The target was an integrase from Gammaproteobacteria, possibly a single domain of it.

Target sequence: MKKSNLLSSLNLAVKPAVGSTDPIISRRNKLLMRLNEQREFACADIAGETFEAFKERWVDDAVTGTKKKVRVAKRVKRWFFDFNGSYFFEVRYGNKPLELAKGKTAIEVGGREQVPVVIDTIIEAIGAGELDDMLMAVKKPGMKAAS

Starting minibinder: QRKYNKFFSERFRDAFLDFMLDFYSEKEMRYLEYMIDNGEENEEYLEQLEYLISVMLQYYEDYDEE

The predicted pose of the binder on its target:
């Protein structure tokens, strides 16, 4: 039997950069996730239904001594609001409204039923890269260097 | 642990994690939650959490400045 050379039969590669998530792709995905959540919120409001959201939290199981995931209620702040009979929408990231144009941090939507439509437009704009500069302007909080 | 308790009421924990979620990966977020859960007993975790909290509060101030 020959010495093992099985690796040479494979297409060995450097780990693709996409697998280590480009910061802008990561930020787009984070904003998309929140916009989808806001879309569901708006649809629930339009239908006269209660919007409920949940998140997972790891807790210690005192009986088994292991970690387990539990579902807890998630507080979701509306990014849409009524002002004098017209709805407005804010796109938020890093706890700030994004400045979508010079001096403008909101979108006048009109009727409440238009909020999901405007959200769909923003989702398309993100995919086209139109929000990239605004997203990257927000500084990522870093861990303090270990000593 | 009075400092730790002051920072990590349930409401503050939720706000802090929601802020960090925009920036951190799933692995980073899980590690952050681990640090919060063990911060009472670990000075290094508390120092890191205080630093990140100070960054979060600076973001609020930057947003609200006129």
């Amino acid at each position: 039997m020959k010495k093992s050379n099985l690796l040479s039969s494979l297409n060995l590669a450097v780990k693709p950069a996409v697998g280590s998530t480009d910061p802008i792709i990561s930020r787009r995905n984070k904003l998309l996730m929140r916009l989808n959540e806001q879309r569901e919120f708006a649809c629930a409001d339009i239908a006269g239904e209660t919007f409920e959201a949940f998140k997972e939290r790891w807790v210690d199981d005192a009986v088994t001594g292991t970690k387990k995931k539990v579902r807890v209620a998630k507080r979701v702040k509306r990014w849409f609001f009524d002002f004098n009979g017209s709805y407005f929408f804010e796109v938020r990231y890093g706890n700030k409204p994004l400045e979508l144009a010079k001096g403008k941090t909101a979108i006048e939507v009109g009727g409440r039923e238009q909020v999901p439509v405007v959200i769909d437009t923003i989702i398309e704009a993100i995919g086209a890269g139109e929000l990239d500069d605004m997203l990257m302007a927000v500084k990522k909080p870093g861990m303090k260097a270990a000593s | 642990q009075r400092k730790y308790n002051k920072f990590f009421s349930e409401r503050f924990r939720d706000a802090f994690l929601d802020f960090m979620l925009d920036f951190y990966s799933e692995k980073e977020m899980r590690y952050l939650e681990y640090m919060i859960d063990n911060g009472e007993e670990n000075e290094e975790y508390l120092e890191q959490l205080e630093y990140l909290i100070s960054v979060m509060l600076q973001y609020y101030e930057d947003y609200d400045e006129e």

Every structure and every effect on binding described here came from computation, not from measurement.

The first mutant combined Gln48Trp and Val55Trp in the binder's third helix, and predicted binding was about the same as for the starting design, which served as the reference. Gln48 had hydrogen-bonded to the backbone of the target's Lys144. Trp48 gave up that bond and lay against Met143 and Lys144, while Trp55 extended the valine's contact with the target's Pro141 to Lys139 and Lys140. The large rings fitted, but the binder's Tyr24 lost a hydrogen bond, so gains and losses may have cancelled. Neither swap was kept.

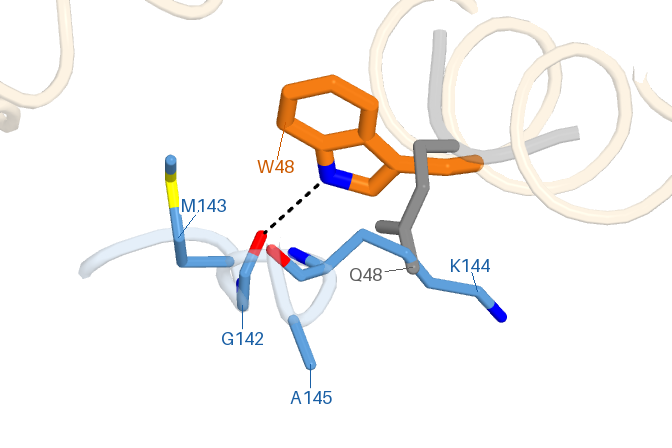
Gln48Trp beside target residues Gly142 to Ala145, with the old side chain in gray, the new one in orange and the target in blue. Here and below, any dashes link polar atoms that lie close in one sampled model; some don't hold up in repeat predictions, and the text doesn't count them.

Asp22Arg in the first helix, with Leu52Glu in the third, was predicted to diminish binding sharply. Asp22 had formed a salt bridge with the target's Arg34 and hydrogen bonds involving Tyr93 and Gly94, and Leu52 had rested on the target's Pro141 and Met143. The mutant could not be placed reliably. Arginine would face a like charge and glutamate a nonpolar surface, so either swap could have been responsible.

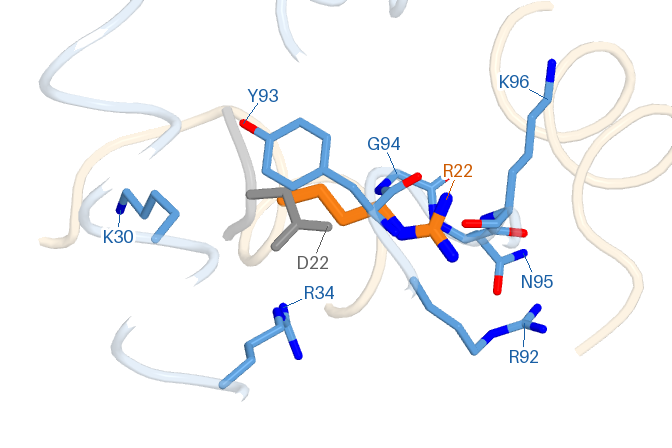
Asp22Arg, laid onto the reference pose, near the target's Lys30, Arg34, Tyr93 and Gly94.

With Glu10Pro and Leu21Glu, both in the first helix, the modelled interaction hardly changed. Proline gave up Glu10's salt bridge with the target's Arg57, suggesting that this ion pair was dispensable. Glu21 retained the leucine's hydrogen bond to the target's Lys30, as a bond made through the main chain can survive a change of side chain. The reference stayed.

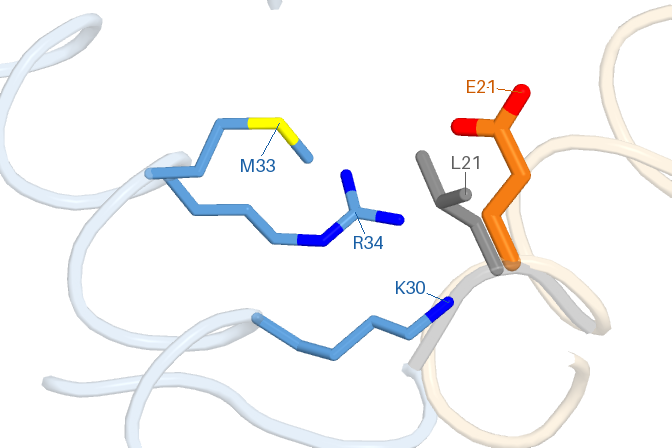
Leu21Glu with the target's Lys30, Met33 and Arg34.

Glu10Asn and Phe23Glu, again in the first helix, gave a far poorer predicted binder, with no dependable pose. Phe23 had nestled among the target's Arg27, Tyr93, Gly94, Val138, Lys140 and Pro141. Since the Glu10 salt bridge had just proved expendable, position 23 was the likelier cause. Burying a carboxylate in place of an aromatic ring means stripping water from a charge, which is costly.

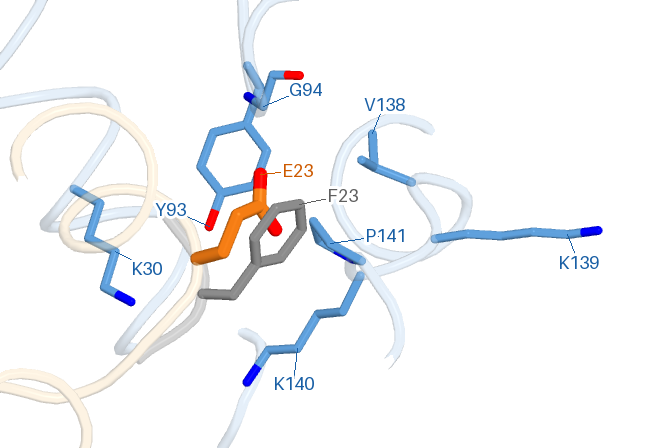
Phe23Glu among the target's Tyr93, Gly94, Val138, Lys140 and Pro141.

Tyr51Ala in the third helix and Tyr63Lys in the C-terminal tail left predicted binding essentially level, and were not adopted. Alanine lost the tyrosine's contact with the target's Met143 and Lys144. Lys63 gave up packing against the target's Lys96 and Pro97 and sat near the like charge of Arg92. Both rings touched the target, yet apparently neither was essential.

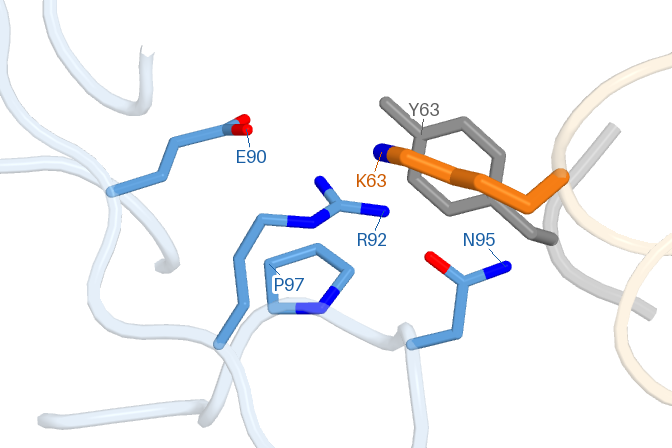
Tyr63Lys, with the old binder laid onto the new pose, near the target's Glu90, Arg92, Asn95 and Pro97.

The modelled interaction became much weaker with Asp22Ser and Tyr24Phe, and the binder's position grew uncertain. Serine could not reproduce Asp22's salt bridge with the target's Arg34. Tyr24, in the loop after the first helix, had lain against the target's Lys140 and Met143 and hydrogen-bonded to the backbone of Pro141, a bond that needs the hydroxyl phenylalanine lacks. That bond had also vanished in the first mutant without net harm, which pointed tentatively to Asp22.

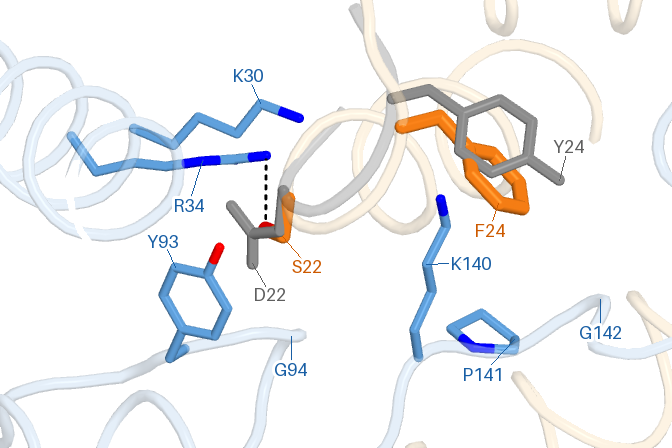
Asp22Ser and Tyr24Phe with the target's Lys30, Arg34, Tyr93, Gly94 and Pro141.

Asp18Ile with Phe23Gln, both in the first helix, was expected to reduce affinity greatly. No trustworthy complex emerged. Isoleucine removed the charge with which Asp18 had paired with the target's Arg34, and glutamine put a flexible polar group where the ring had sat between the target's Tyr93 and Pro141. Avoiding a charge at position 23 was not enough here, although the two losses could not be separated.

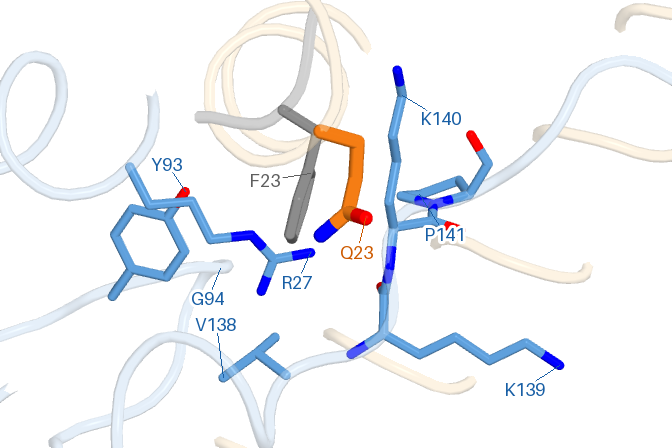
Phe23Gln, laid onto the reference pose, among the target's Arg27, Tyr93, Val138 and Pro141.

The third-helix pair Tyr51Leu and Leu52His made little difference to predicted binding, so the reference stood. The original residues had covered the target's Pro141, Met143 and Lys144, and neither replacement made a lasting contact. Elsewhere, the binder's Asp37 gained a salt bridge with the target's Arg57, which may have compensated. Leu52 thus seemed replaceable, making Asp22Arg more suspect in the second mutant, though histidine is a milder change than glutamate.

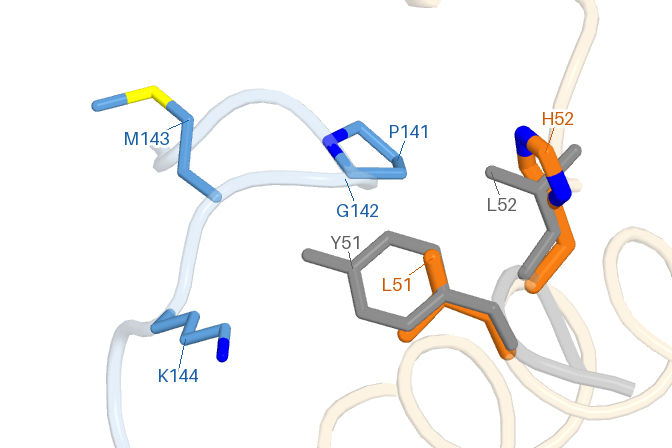
Tyr51Leu and Leu52His beside target residues Pro141 to Lys144.

Predicted binding was far weaker for Phe23Leu combined with Glu28Arg, and no pose could be assigned with confidence. Leucine preserved the hydrophobic character of position 23, but lacks the broad, flat face that had spanned the target's Tyr93, Val138 and Pro141. In the second helix, arginine reversed the charge that had paired Glu28 with the target's Lys140. Poorer filling, repulsion or both could have accounted for the result.

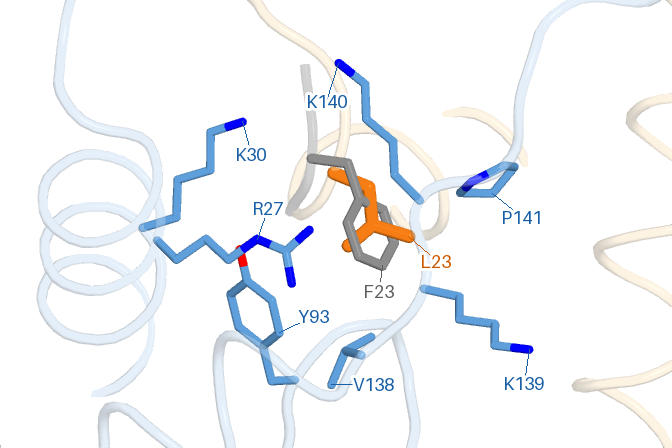
Phe23Leu surrounded by the target's Arg27, Tyr93, Val138, Lys140 and Pro141.

Asp18Asn and Phe19Glu, neighbours in the first helix, produced a poorer predicted binder whose placement was unclear. Asparagine resembles aspartate in shape but cannot form its salt bridge with the target's Arg34. Phe19 had lain over the target's Gly94, Asn95 and Pro141, which offer no positive charge to reward a glutamate. Moving the acid along by one residue probably sacrificed both an ion pair and nonpolar packing.

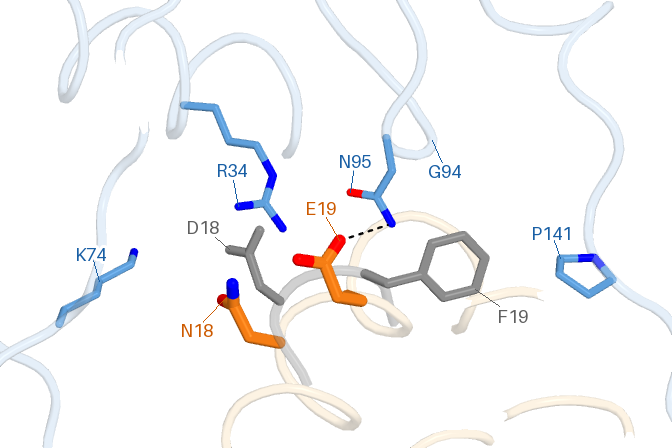
Phe19Glu and Asp18Asn with the target's Arg34, Lys74, Gly94, Asn95 and Pro141.

Arg13Ile in the first helix and Tyr63Leu in the tail had no clear effect on the modelled interaction and were dropped. Isoleucine removed a positive charge from beside the target's Arg57, but also lost the arginine's packing against it. Leu63 only grazed the target's Asn95, where tyrosine had rested on Lys96 and Pro97. As with lysine earlier, position 63 appeared to manage without its ring.

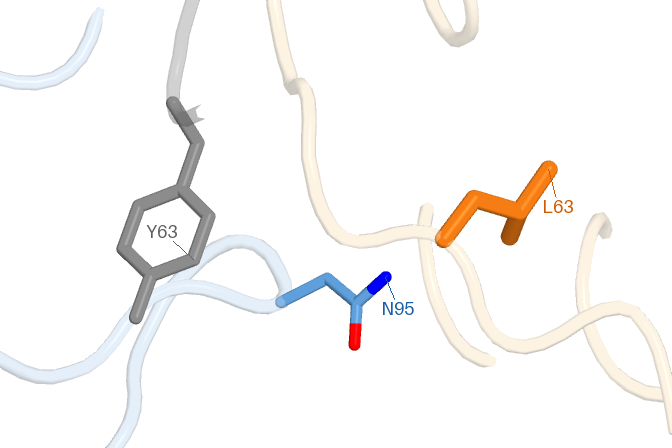
Tyr63Leu, with the old binder laid onto the new pose, near the target's Asn95.

Tyr31Phe in the second helix, together with Tyr60Asn in the tail, was predicted to boost binding. Tyr31 had only brushed the target's Met143, and Phe31 had no consistent contact. Tyr60 had packed against and hydrogen-bonded to the target's Asn95, which Asn60 merely skimmed. These contacts did not explain the gain, and neither swap could be credited alone. Both were carried forward in the new reference.

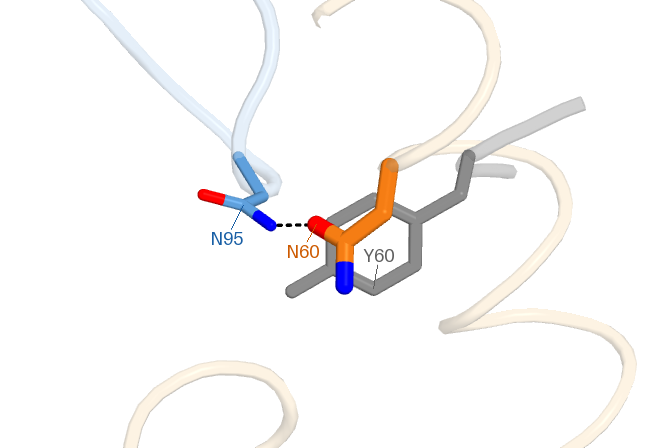
Tyr60Asn next to the target's Asn95.

On that background, the modelled interaction got weaker with Leu32Tyr in the second helix and Asp62Glu in the tail. Tyr32 lost the leucine's slight touch on the target's Met143. The longer Glu62 formed a salt bridge with the target's Arg92, whereas aspartate had just reached Lys96. However, the binder's Met20, Phe23 and Glu28 lost their respective contacts with the target's Pro141, Tyr93 and Lys140. A new ion pair at the edge apparently could not offset a disturbed centre, and the swaps were discarded.

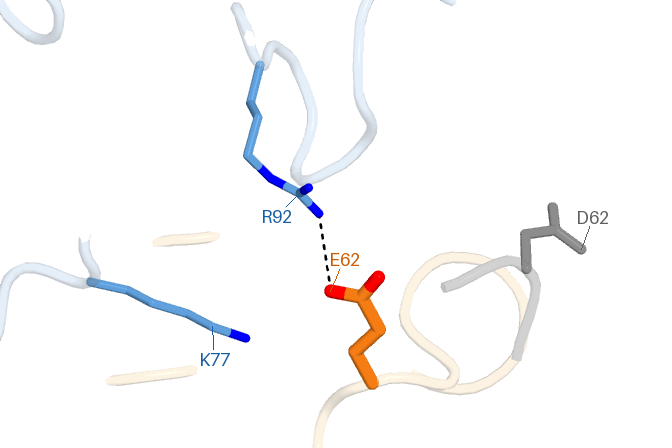
Asp62Glu, with the old binder laid onto the new pose, near the target's Lys77 and Arg92.

Glu10Gln and Leu21Ser, in the first helix, yielded a predicted binder about equal to the reference, which remained in place. Gln10 leaned on the target's Arg57 without the former salt bridge. Ser21 used its hydroxyl to hydrogen-bond with the target's Lys30 and Arg34, where leucine had bonded to Lys30 through its backbone. Such exposed bonds compete with water, which may be why they brought no net benefit.

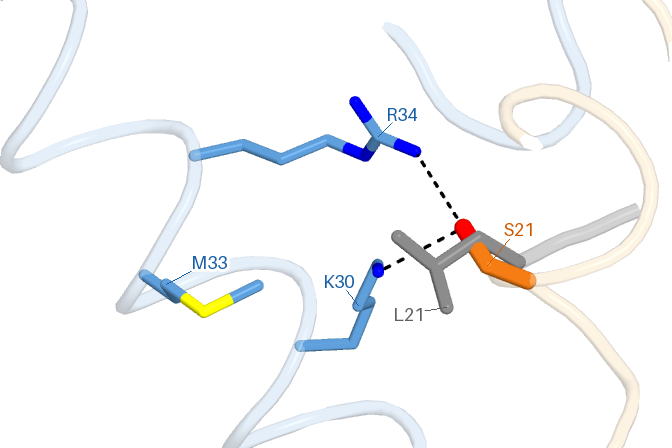
Leu21Ser with the target's Lys30, Met33 and Arg34.

Affinity was expected to stay much the same with Glu43Pro and Gln48Asn in the third helix, and neither was retained. Position 43 made no stable contact with the target before or after. The shorter Asn48 no longer packed against the target's Lys144, but kept the hydrogen bond to its backbone and the contact with Met143. One amide seemed to serve about as well as the other.

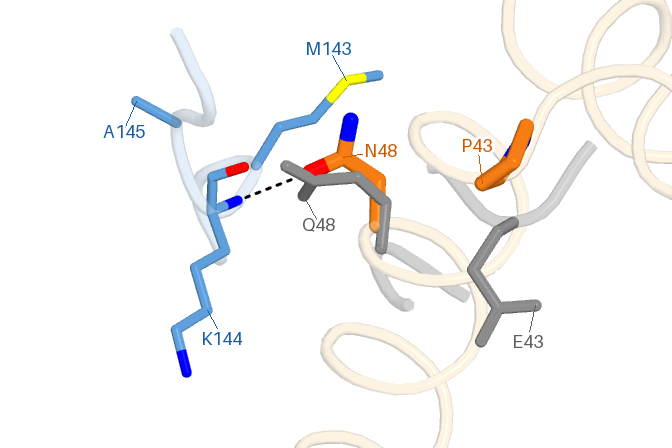
Gln48Asn and Glu43Pro, shown with the target's Met143, Lys144 and Ala145.

Predicted binding was stronger with Gln48Ser and Met56Phe, also in the third helix. Serine gave up the glutamine's packing and hydrogen-bonded to the backbone of the target's Met143 instead of Lys144. Neither residue at position 56 engaged the target steadily. Meanwhile, the binder's Tyr24 and Phe31 settled against Met143, and its Asp14 gained a salt bridge with the target's Arg57. The small serine may have allowed a closer fit, or Phe56 may have altered packing within the binder. With their contributions unresolved, both swaps entered the reference.

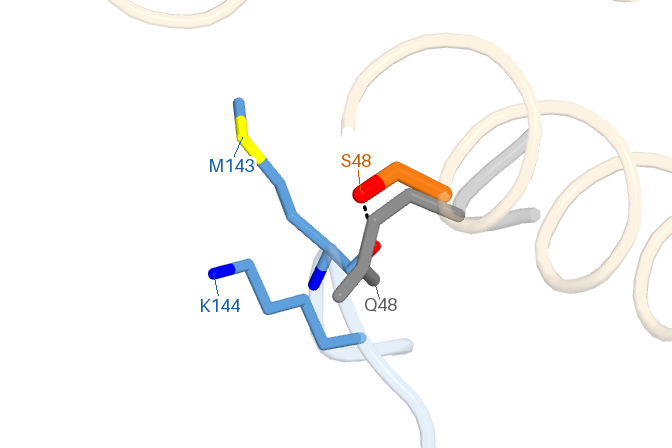
Gln48Ser beside the target's Met143 and Lys144.

Glu10Leu and Phe19Arg in the first helix were predicted to diminish binding severely. Leu10 scarcely reached the target's Arg57, but that salt bridge had been lost before without harm. Arg19 hydrogen-bonded to the target's Asn95, yet abandoned the ring's packing on Gly94 and Pro141 and brought a positive charge close to Arg34. The binder's Met20 also came away from Pro141. Together with the glutamate mutant, this suggested that position 19 needed a nonpolar face more than a charge of either sign.

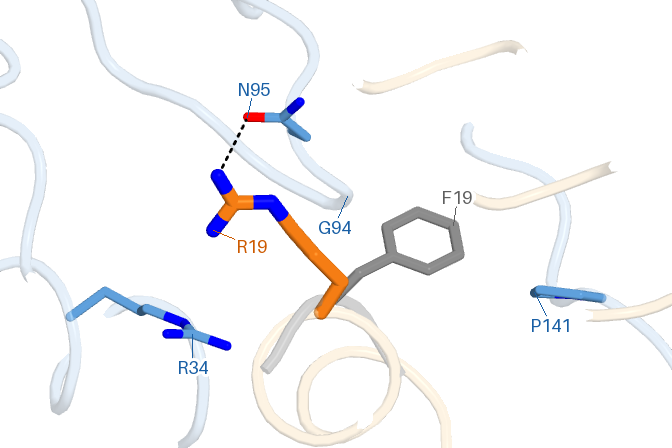
Phe19Arg among the target's Arg34, Gly94, Asn95 and Pro141.

The best design overall therefore carried Tyr31Phe, Gln48Ser, Met56Phe and Tyr60Asn. It was a far better predicted binder than the starting design, with a confidently modelled interface.

Final sequence: QRKYNKFFSERFRDAFLDFMLDFYSEKEMRFLEYMIDNGEENEEYLESLEYLISVFLQYNEDYDEE

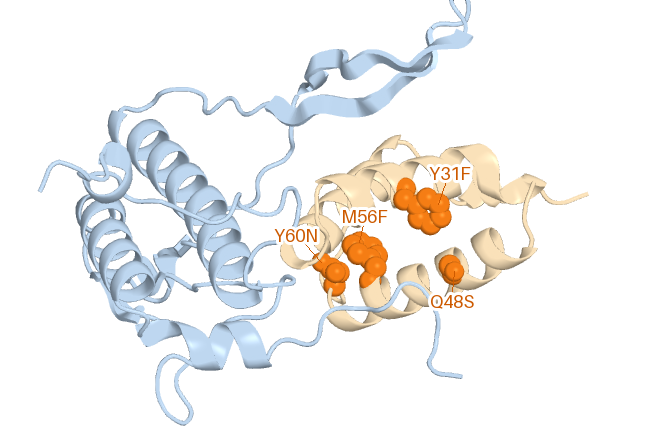
The whole final complex, with the target in pale blue, the binder in pale orange and the side chains that differ from the start as orange spheres.

Although every mutant changed two residues, the predictions consistently favored preserving the end of the binder's first helix. They favored an aromatic ring at position 23, set among the target's Tyr93, Gly94, Val138 and Pro141, and another at position 19, over Gly94 and Pro141. They also favored aspartates at 18 and 22 facing the target's Arg34 and, less certainly, glutamate at 28 facing Lys140. Around this centre, the best model had the binder's Met20 and Val55 on Pro141, and its Tyr24, Phe31 and Leu52 on Met143.

Smaller polar residues at binder positions 48 and 60 were favored in company with phenylalanines at 56 and 31, respectively, while positions 10, 13, 21, 43, 51 and 63 tolerated change. The predictions argued against polar or smaller side chains at 23, charges at 19, removing the acids that face Arg34, and placing arginine beside the target's own positive charges.